Designing a minibinder against a Xanthomonadales ADP-ribosyl-(dinitrogen reductase) hydrolase

This site on the Xanthomonadales ADP-ribosyl-(dinitrogen reductase) hydrolase mixes lysine, arginine and acidic side chains with histidines, aromatic rings and small hydrophobic patches. A binder has to cover the nonpolar surface without leaving the polar groups buried and unpartnered. All structures and binding outcomes here are computed predictions, not measurements.

Target sequence: MIIPEPILAKIGTASHGNVSRREVEECFFNNAGRYATDTRPEHRSHGGSPTYWFVAETNHRRLLKIMFVRDGQDIHLKSAYPAAVHVAELFNRKTK

Starting binder, 93 residues: DPDAEAVIRQLEEMLKREVLLLKLVIDDNGDVVLVVTYIGDNGNIKTKKVYLTPPADGPGIAVSDEMLRELQAAAAAQDLNEVLRIYIKYANQ

Predicted complex (target, then binder):
């Protein structure tokens, strides 16, 4: 997994919920491999790849929304921030 | 915070418009969106989506449950100034 330095700096701010690299890694590890897909054309990467997202807990039970794209075998983080309850419920409905 | 500033500018631009309706929604991708219905430059009815949370790597800030409740109350009251005040408050925390 690749976290570009600008993304890491952004998610670590108070306005984005003080999310650390470790917390992102924990969420990917704790996630059961279920992802939702953002298919909106205006939110696709330059290569046309969709944005994937999920909600998972850190090892300290902090609930995060994680957004990433795929580039070959690599995963690139696009954003991460605390998930509101309604967002977690939406994710669970979409990925059952 | 340039991401918060970008959203604040969008809200300030909407404040200059004749706004007919505010709706706060959580869209199908889990983004918190303020949907603004307003009168456009040529007198037609237009809709603008202002994303309050970052859609992928776009501008926005985290919206907690507490912030969401405040935003929902402001939108229900049709008070765009209050939406802006709330956003600035949480952007500066």
């Amino acid at each position: 997994m690749i976290i570009p330095e600008p993304i890491l700096a952004k998610i670590g701010t108070a306005s984005h919920g003080n999310v650390s690299r470790r917390e992102v890694e924990e969420c990917f590890f704790n996630n059961a491999g279920r992802y939702a897909t953002d298919t909106r054309p205006e939110h696709r990467s330059h290569g046309g790849s969709p944005t994937y997202w999920f909600v998972a807990e850190t090892n300290h039970r902090r609930l995060l929304k994680i957004m990433f794209v795929r580039d070959g075998q690599d995963i690139h983080l696009k954003s991460a921030y605390p998930a509101a309850v309604h967002v977690a419920e939406l994710f669970n409905r979409k990925t059952k | 915070d340039p991401d918060a500033e970008a959203v604040i500018r969008q809200l300030e631009e909407m404040l200059k418009r004749e706004v007919l309706l505010l709706k706060l929604v959580i869209d199908d991708n889990g983004d918190v969106v303020l949907v603004v219905t307003y009168i456009g430059d040529n007198g037609n009815i237009k809709t603008k989506k202002v994303y309050l949370t970052p859609p992928a790597d776009g501008p926005g800030i985290a919206v907690s449950d507490e912030m969401l409740r405040e935003l929902q109350a402001a939108a229900a009251a049709q008070d765009l100034n209050e939406v802006l005040r709330i956003y600035i408050k949480y952007a500066n925390q």

Each candidate is compared with the parent, the best design up to that point. Mutations are always in the binder.

1. D3W, D27E, D28S and G30P together are predicted to be severely damaging. The parent's D3, D27 and D28 form salt bridges with target K10, R40 and K94. Two of these charges disappear and proline enters a strand. Either could matter, but no reliable complex emerges to tell us.

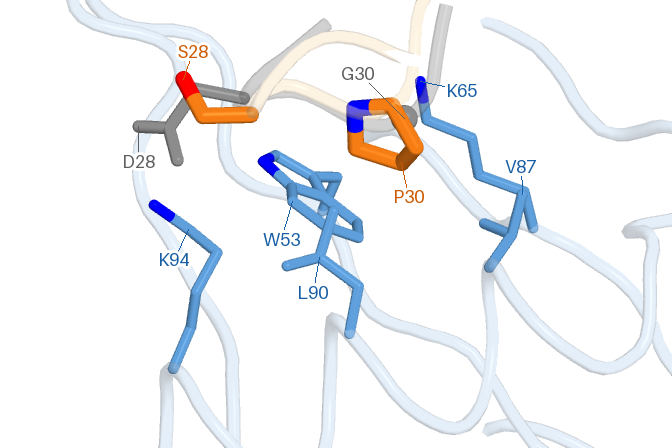
G30P and D28S near target W53, V87 and K94, with old side chains gray, new ones orange and target residues blue. In every panel, a dashed line is a polar contact in that particular model; some don't hold up in repeat predictions, and the text doesn't count them.

2. G30A, G40D and P55A score above the parent and are carried forward. Glycine 30 only grazed the target, whereas alanine rests against target V87, and binder N29 now lies against target W53. Binder position 40 makes no lasting contact, and A55 loosens the hold on target H43. The added methyl group is a plausible cause, though it is not tested alone.

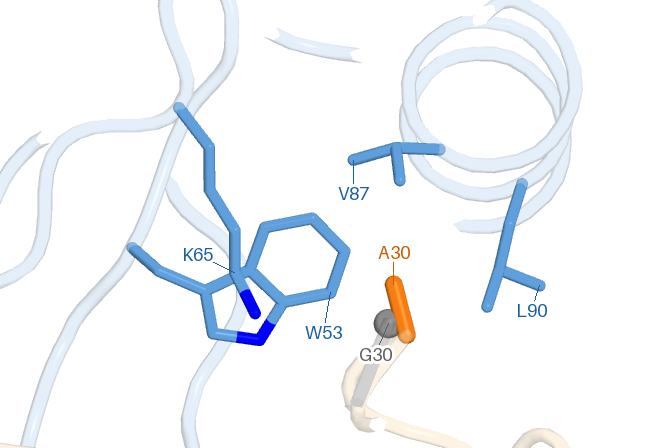
G30A near target W53, K65, V87 and L90.

3. The calculation strongly disfavors D27E, N29I and A56M. E27 still pairs with target R40 but approaches the like charge of target E42. Isoleucine 29 adds nonpolar contact while giving up asparagine's hydrogen bonds to target D38 and W53, probably a poor exchange. M56 shifts from target T51 to K78.

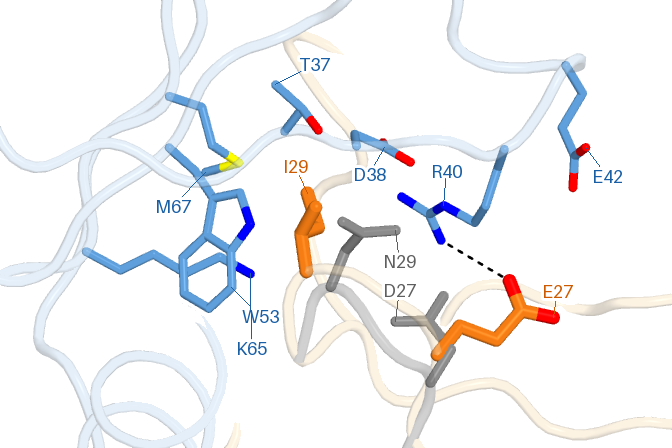
N29I and D27E near target D38, R40, E42 and W53.

4. D27E, N29D and D65E are predicted to weaken binding greatly. D29 gains a salt bridge with target R40, and E65 gains hydrogen bonds to target H86. However, position 29 again loses its side-chain hydrogen bonds and now sets a carboxylate beside target D38, a repulsion that may outweigh the gains.

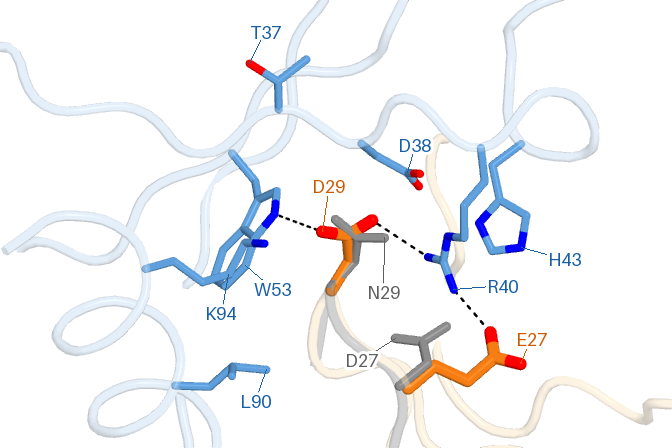
N29D and D27E near target D38, R40 and W53.

5. For A30Y, the predicted effect is negative. The ring lies against target W53 and V55 instead of V87, and the binder's salt bridges to target K10 and K94 are lost. Tyrosine seems too large to fit without shifting the binder.

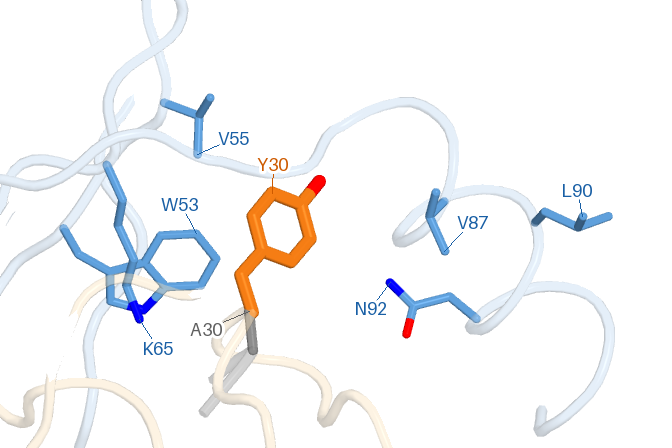
A30Y near target W53, V55 and V87.

6. I26T, D28V and D31E score below the parent. Threonine 26 only brushes target H86, and valine cannot pair with target K94. D31 bridged target R40 and K65, while the longer E31 keeps K65 and trades R40 for a hydrogen bond to target Y81. Any of these losses could contribute.

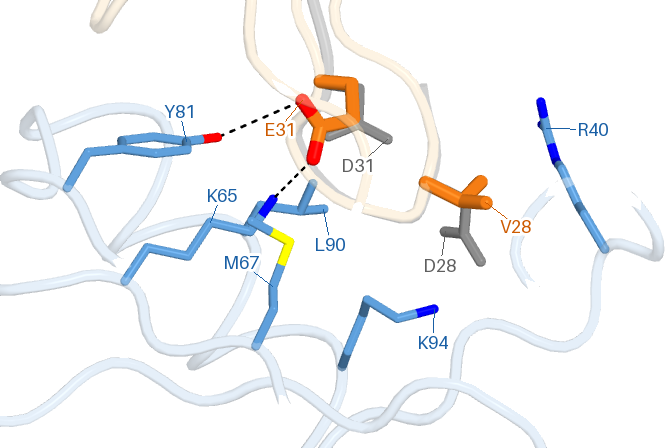
D31E and D28V near target R40, K65, Y81 and K94.

7. D1Q, D27T, N29Y and D65I are heavily disfavored by the calculation, which finds no dependable binding mode. The replaced residues made polar contacts with target S15, R40, D38, W53 and the V85 backbone. With so much altered, no single mutation can be blamed.

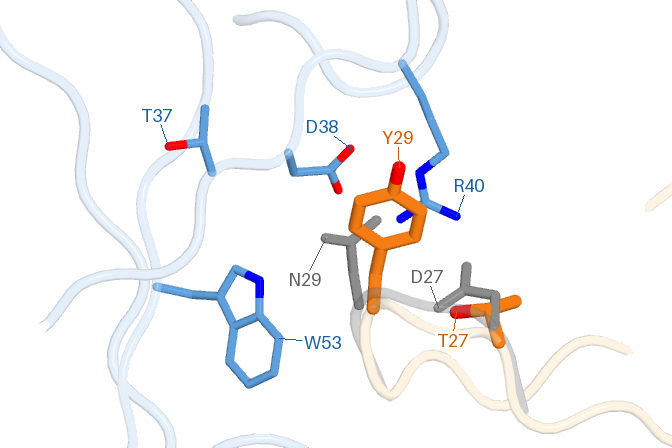
N29Y and D27T near target D38, R40 and W53.

8. E12K, I26F, T53S and A55P are predicted to be advantageous, giving a new parent. F26 takes over the contact with target H86, and the restored P55 meets target H43. K12 stays off the interface and S53 at its edge. Backbone hydrogen bonds appear from binder D28, A30 and P54 to target K94, H86 and Y81, respectively. Despite some lost packing elsewhere, this suggests a better-seated main chain.

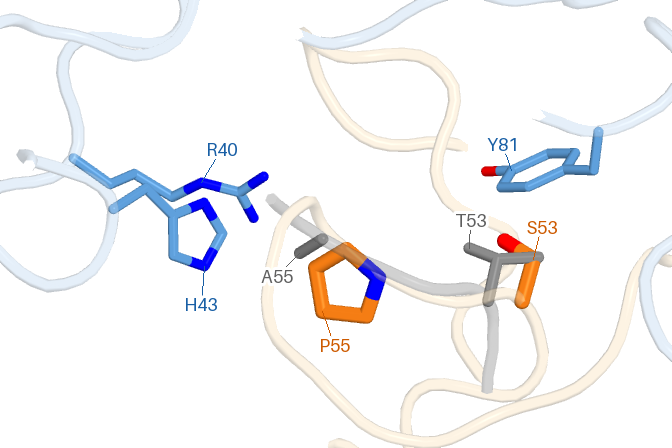
A55P and T53S near target R40, H43 and Y81.

9. D3E, D31S, G60R and D65G score far below the parent, with no credible complex. Serine cannot reproduce D31's salt bridges to target R40 and K65, and glycine lacks the side chain that lay against target A84 and V85. Arginine may also strain the loop where G60 bonds to target H16.

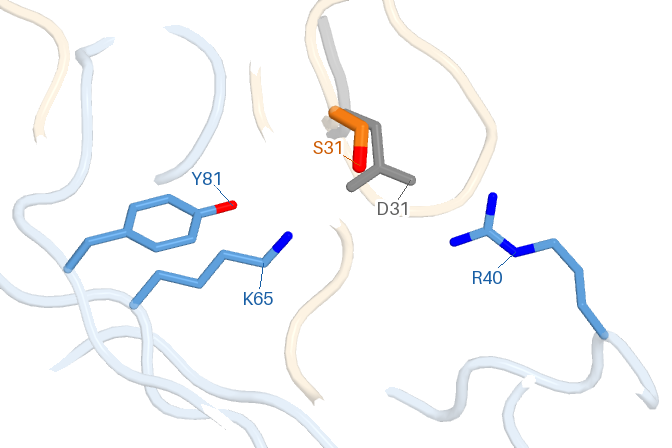
D31S near target R40, K65 and Y81, with the candidate laid onto the parent's pose.

10. The predicted effect of F26P, N42D and S53T is strongly negative. Position 26 leaves target H86, and the backbone bonds from binder A30 and P54 disappear. Since binder positions 42 and 53 have little or no target contact, I suspect the proline, which removes a ring and may distort its strand.

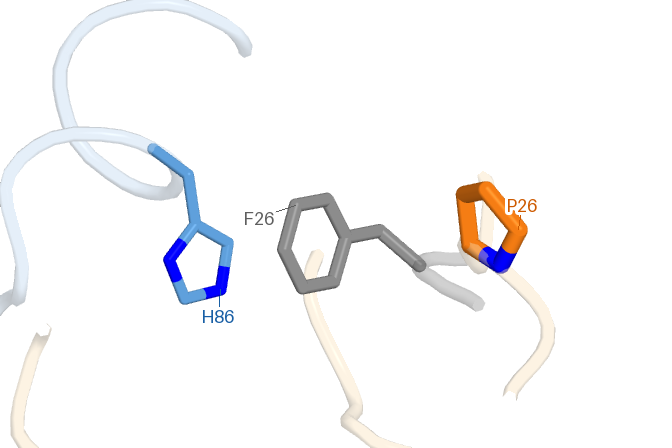
F26P beside target H86.

11. Y51A, S53L and P54I are predicted to be very damaging. Alanine loses tyrosine's hydrogen bond to target R40, and L53 merely skims target H86. I54 holds target Y81 and adds H16, but the binder's P55 contact with target H43 and G60 bond to target H16 are lost, suggesting a rearranged loop.

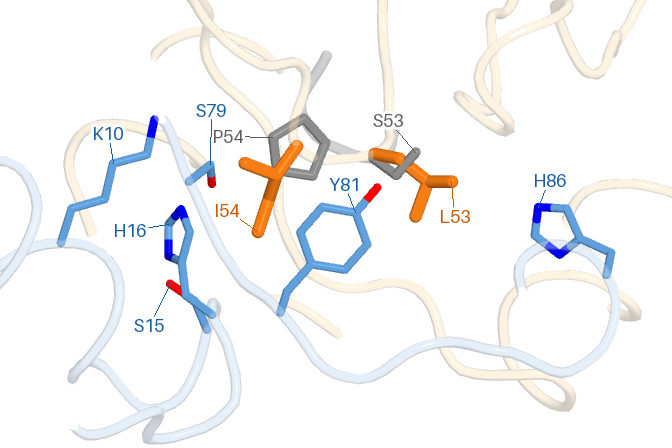
P54I and S53L near target H16, Y81 and H86.

12. N29W alone is predicted to weaken binding sharply. Tryptophan keeps the hydrogen bonds to target D38 and K65 and leans on R40, but loses the one to target W53. That modest change hardly explains so large an effect; the ring may be awkward where a compact amide served two partners.

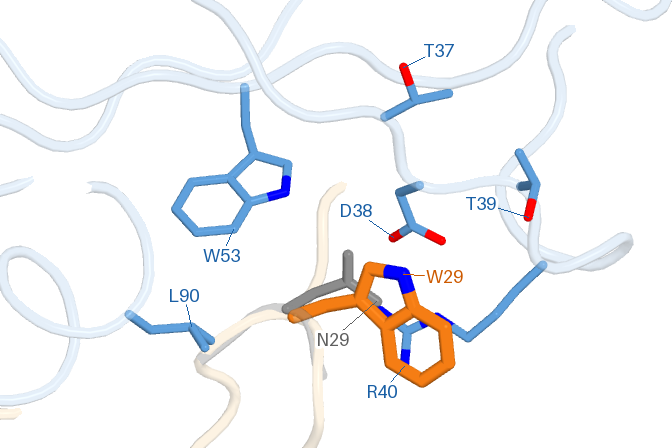
N29W near target D38, R40 and W53.

13. D27L, D28A, A30K and D65A score far below the parent and yield no trustworthy arrangement. The mutations remove the acids that faced target R40, K94 and V85, and put a long, charged side chain where a methyl group met target V87. Both changes are plausibly costly.

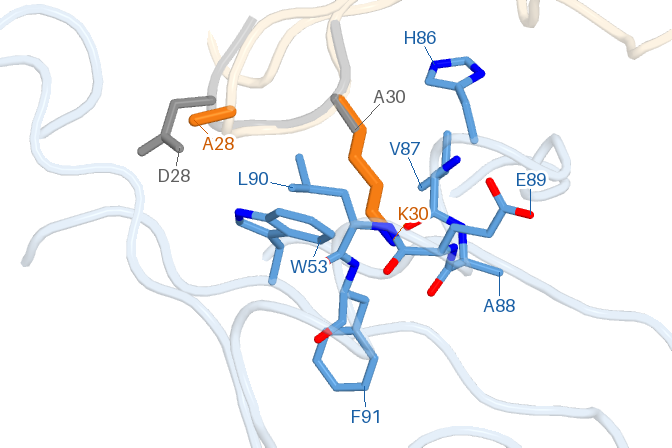
A30K and D28A near target W53, V87 and L90, with the candidate superposed on the parent's pose.

14. The calculation strongly disfavors A30F, and cannot place the binder with confidence. A30 touched target V87 while its backbone bonded to target H86. As with tyrosine, the likely problem is too little room for a ring, however hydrophobic the surroundings.

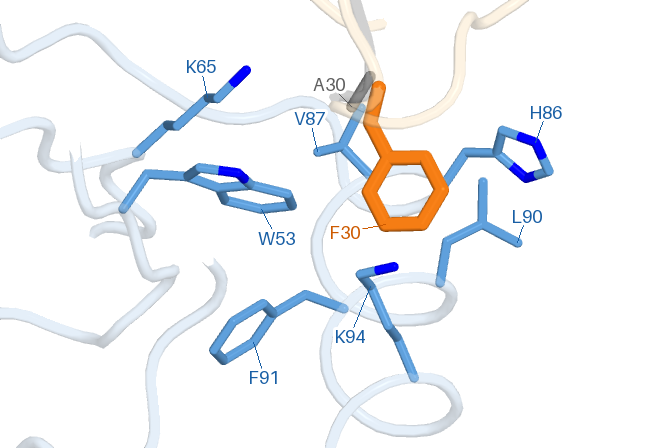
A30F near target W53, H86, V87 and L90.

15. D31W, Y51E, P54Y and I61T are predicted to be highly damaging, leaving no reliable pose to inspect. The original residues engaged target R40, K65, Y81 and S15. Tryptophan in place of an acid between two positive charges looks especially unsuitable, but this is an inference.

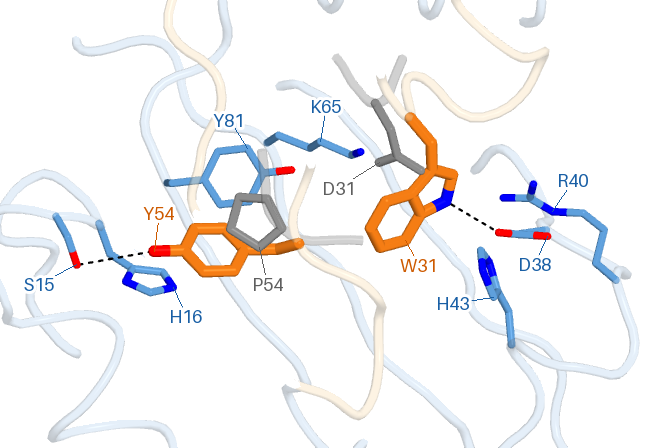
D31W and P54Y near target H16, R40, K65 and Y81.

16. For A62E, the predicted effect is large and negative. Alanine nestled against target H16 and Y81, with a main-chain hydrogen bond to target S15. Glutamate keeps Y81 and reaches target P82, but loses S15 and H16, and binder N29 lets go of target D38. A larger, charged group apparently displaces the loop.

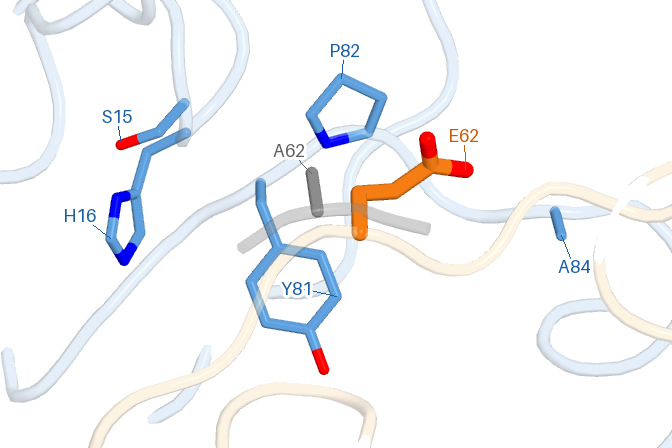
A62E near target S15, H16, Y81 and P82.

17. N29W, Y51K and G60S score far below the parent. W29 loses the hydrogen bonds asparagine made, K51 replaces a bond to target R40 with a like charge, and binder D28 releases target K94. S60 retains its backbone bond to target H16. N29W was heavily disfavored alone, so the share of the others is unclear.

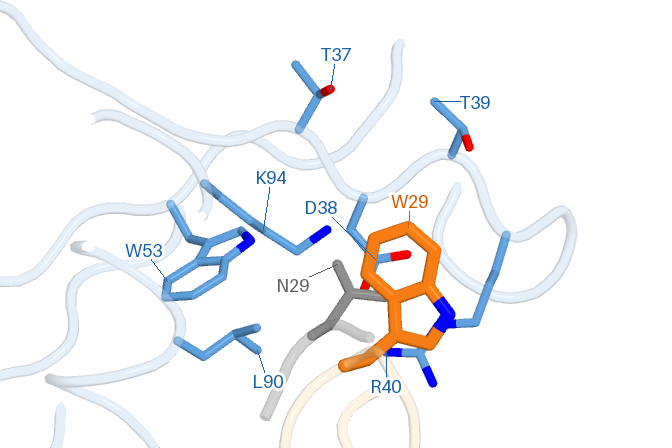
N29W near target D38, R40, W53 and K94.

18. D57W is predicted to strengthen binding and is kept. Aspartate formed a salt bridge with target K78. Tryptophan still lies against that lysine, spreads over target H43, R44 and S45, and hydrogen-bonds to target T51 and the H43 backbone. This broader contact appears to repay the loss of both that salt bridge and the one from binder D3 to target K10.

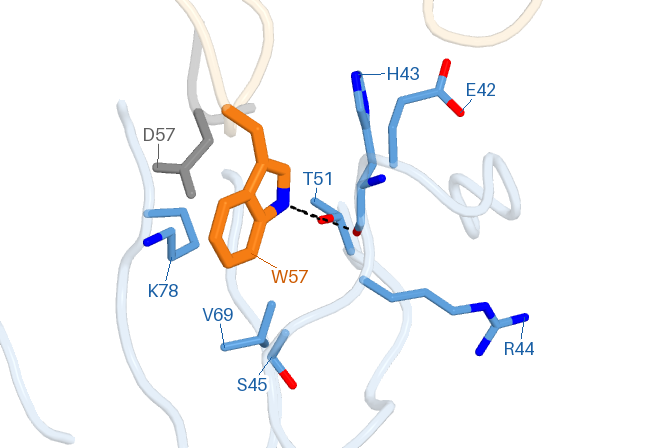
D57W near target H43, R44, S45, T51 and K78.

Candidate 18 is the best design overall. It carries E12K, I26F, G30A, G40D, T53S and D57W, scores far above the starting binder and has a confidently predicted interface.

Final sequence: DPDAEAVIRQLKEMLKREVLLLKLVFDDNADVVLVVTYIDDNGNIKTKKVYLSPPAWGPGIAVSDEMLRELQAAAAAQDLNEVLRIYIKYANQ

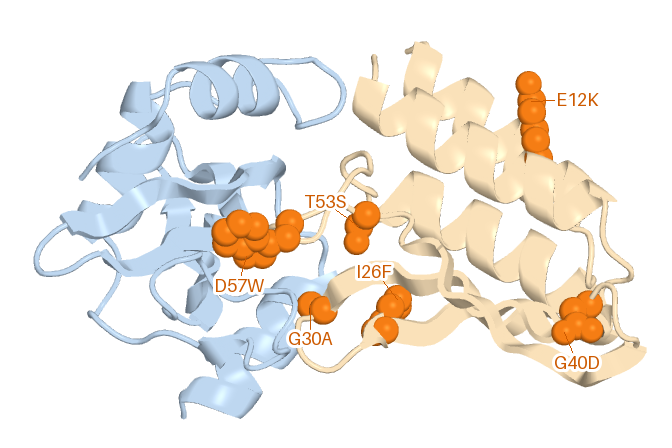
The final complex, with the target pale blue, the binder pale orange and side chains that differ from the start as orange spheres.

The predictions favor a compact polar core on the binder: aspartates at 27, 28 and 31 facing target R40, K94 and K65, asparagine at 29 bonding to target D38 and W53, and tyrosine at 51 bonding to R40. Around it, the favored binder has F26 against target H86, P54 against Y81 and D65 against A84 and V85. Support for most of these comes from grouped mutations, so their individual weights are uncertain.

Single mutations speak more clearly. The calculation favors small side chains at binder position 30, beside target V87, and at 62, beside target H16 and Y81. It favors tryptophan at 57, against the target loop from H43 to S45. Avoid rings at 29 and 30 and glutamate at 62, and be wary of strand prolines or like charges next to target D38 and R40.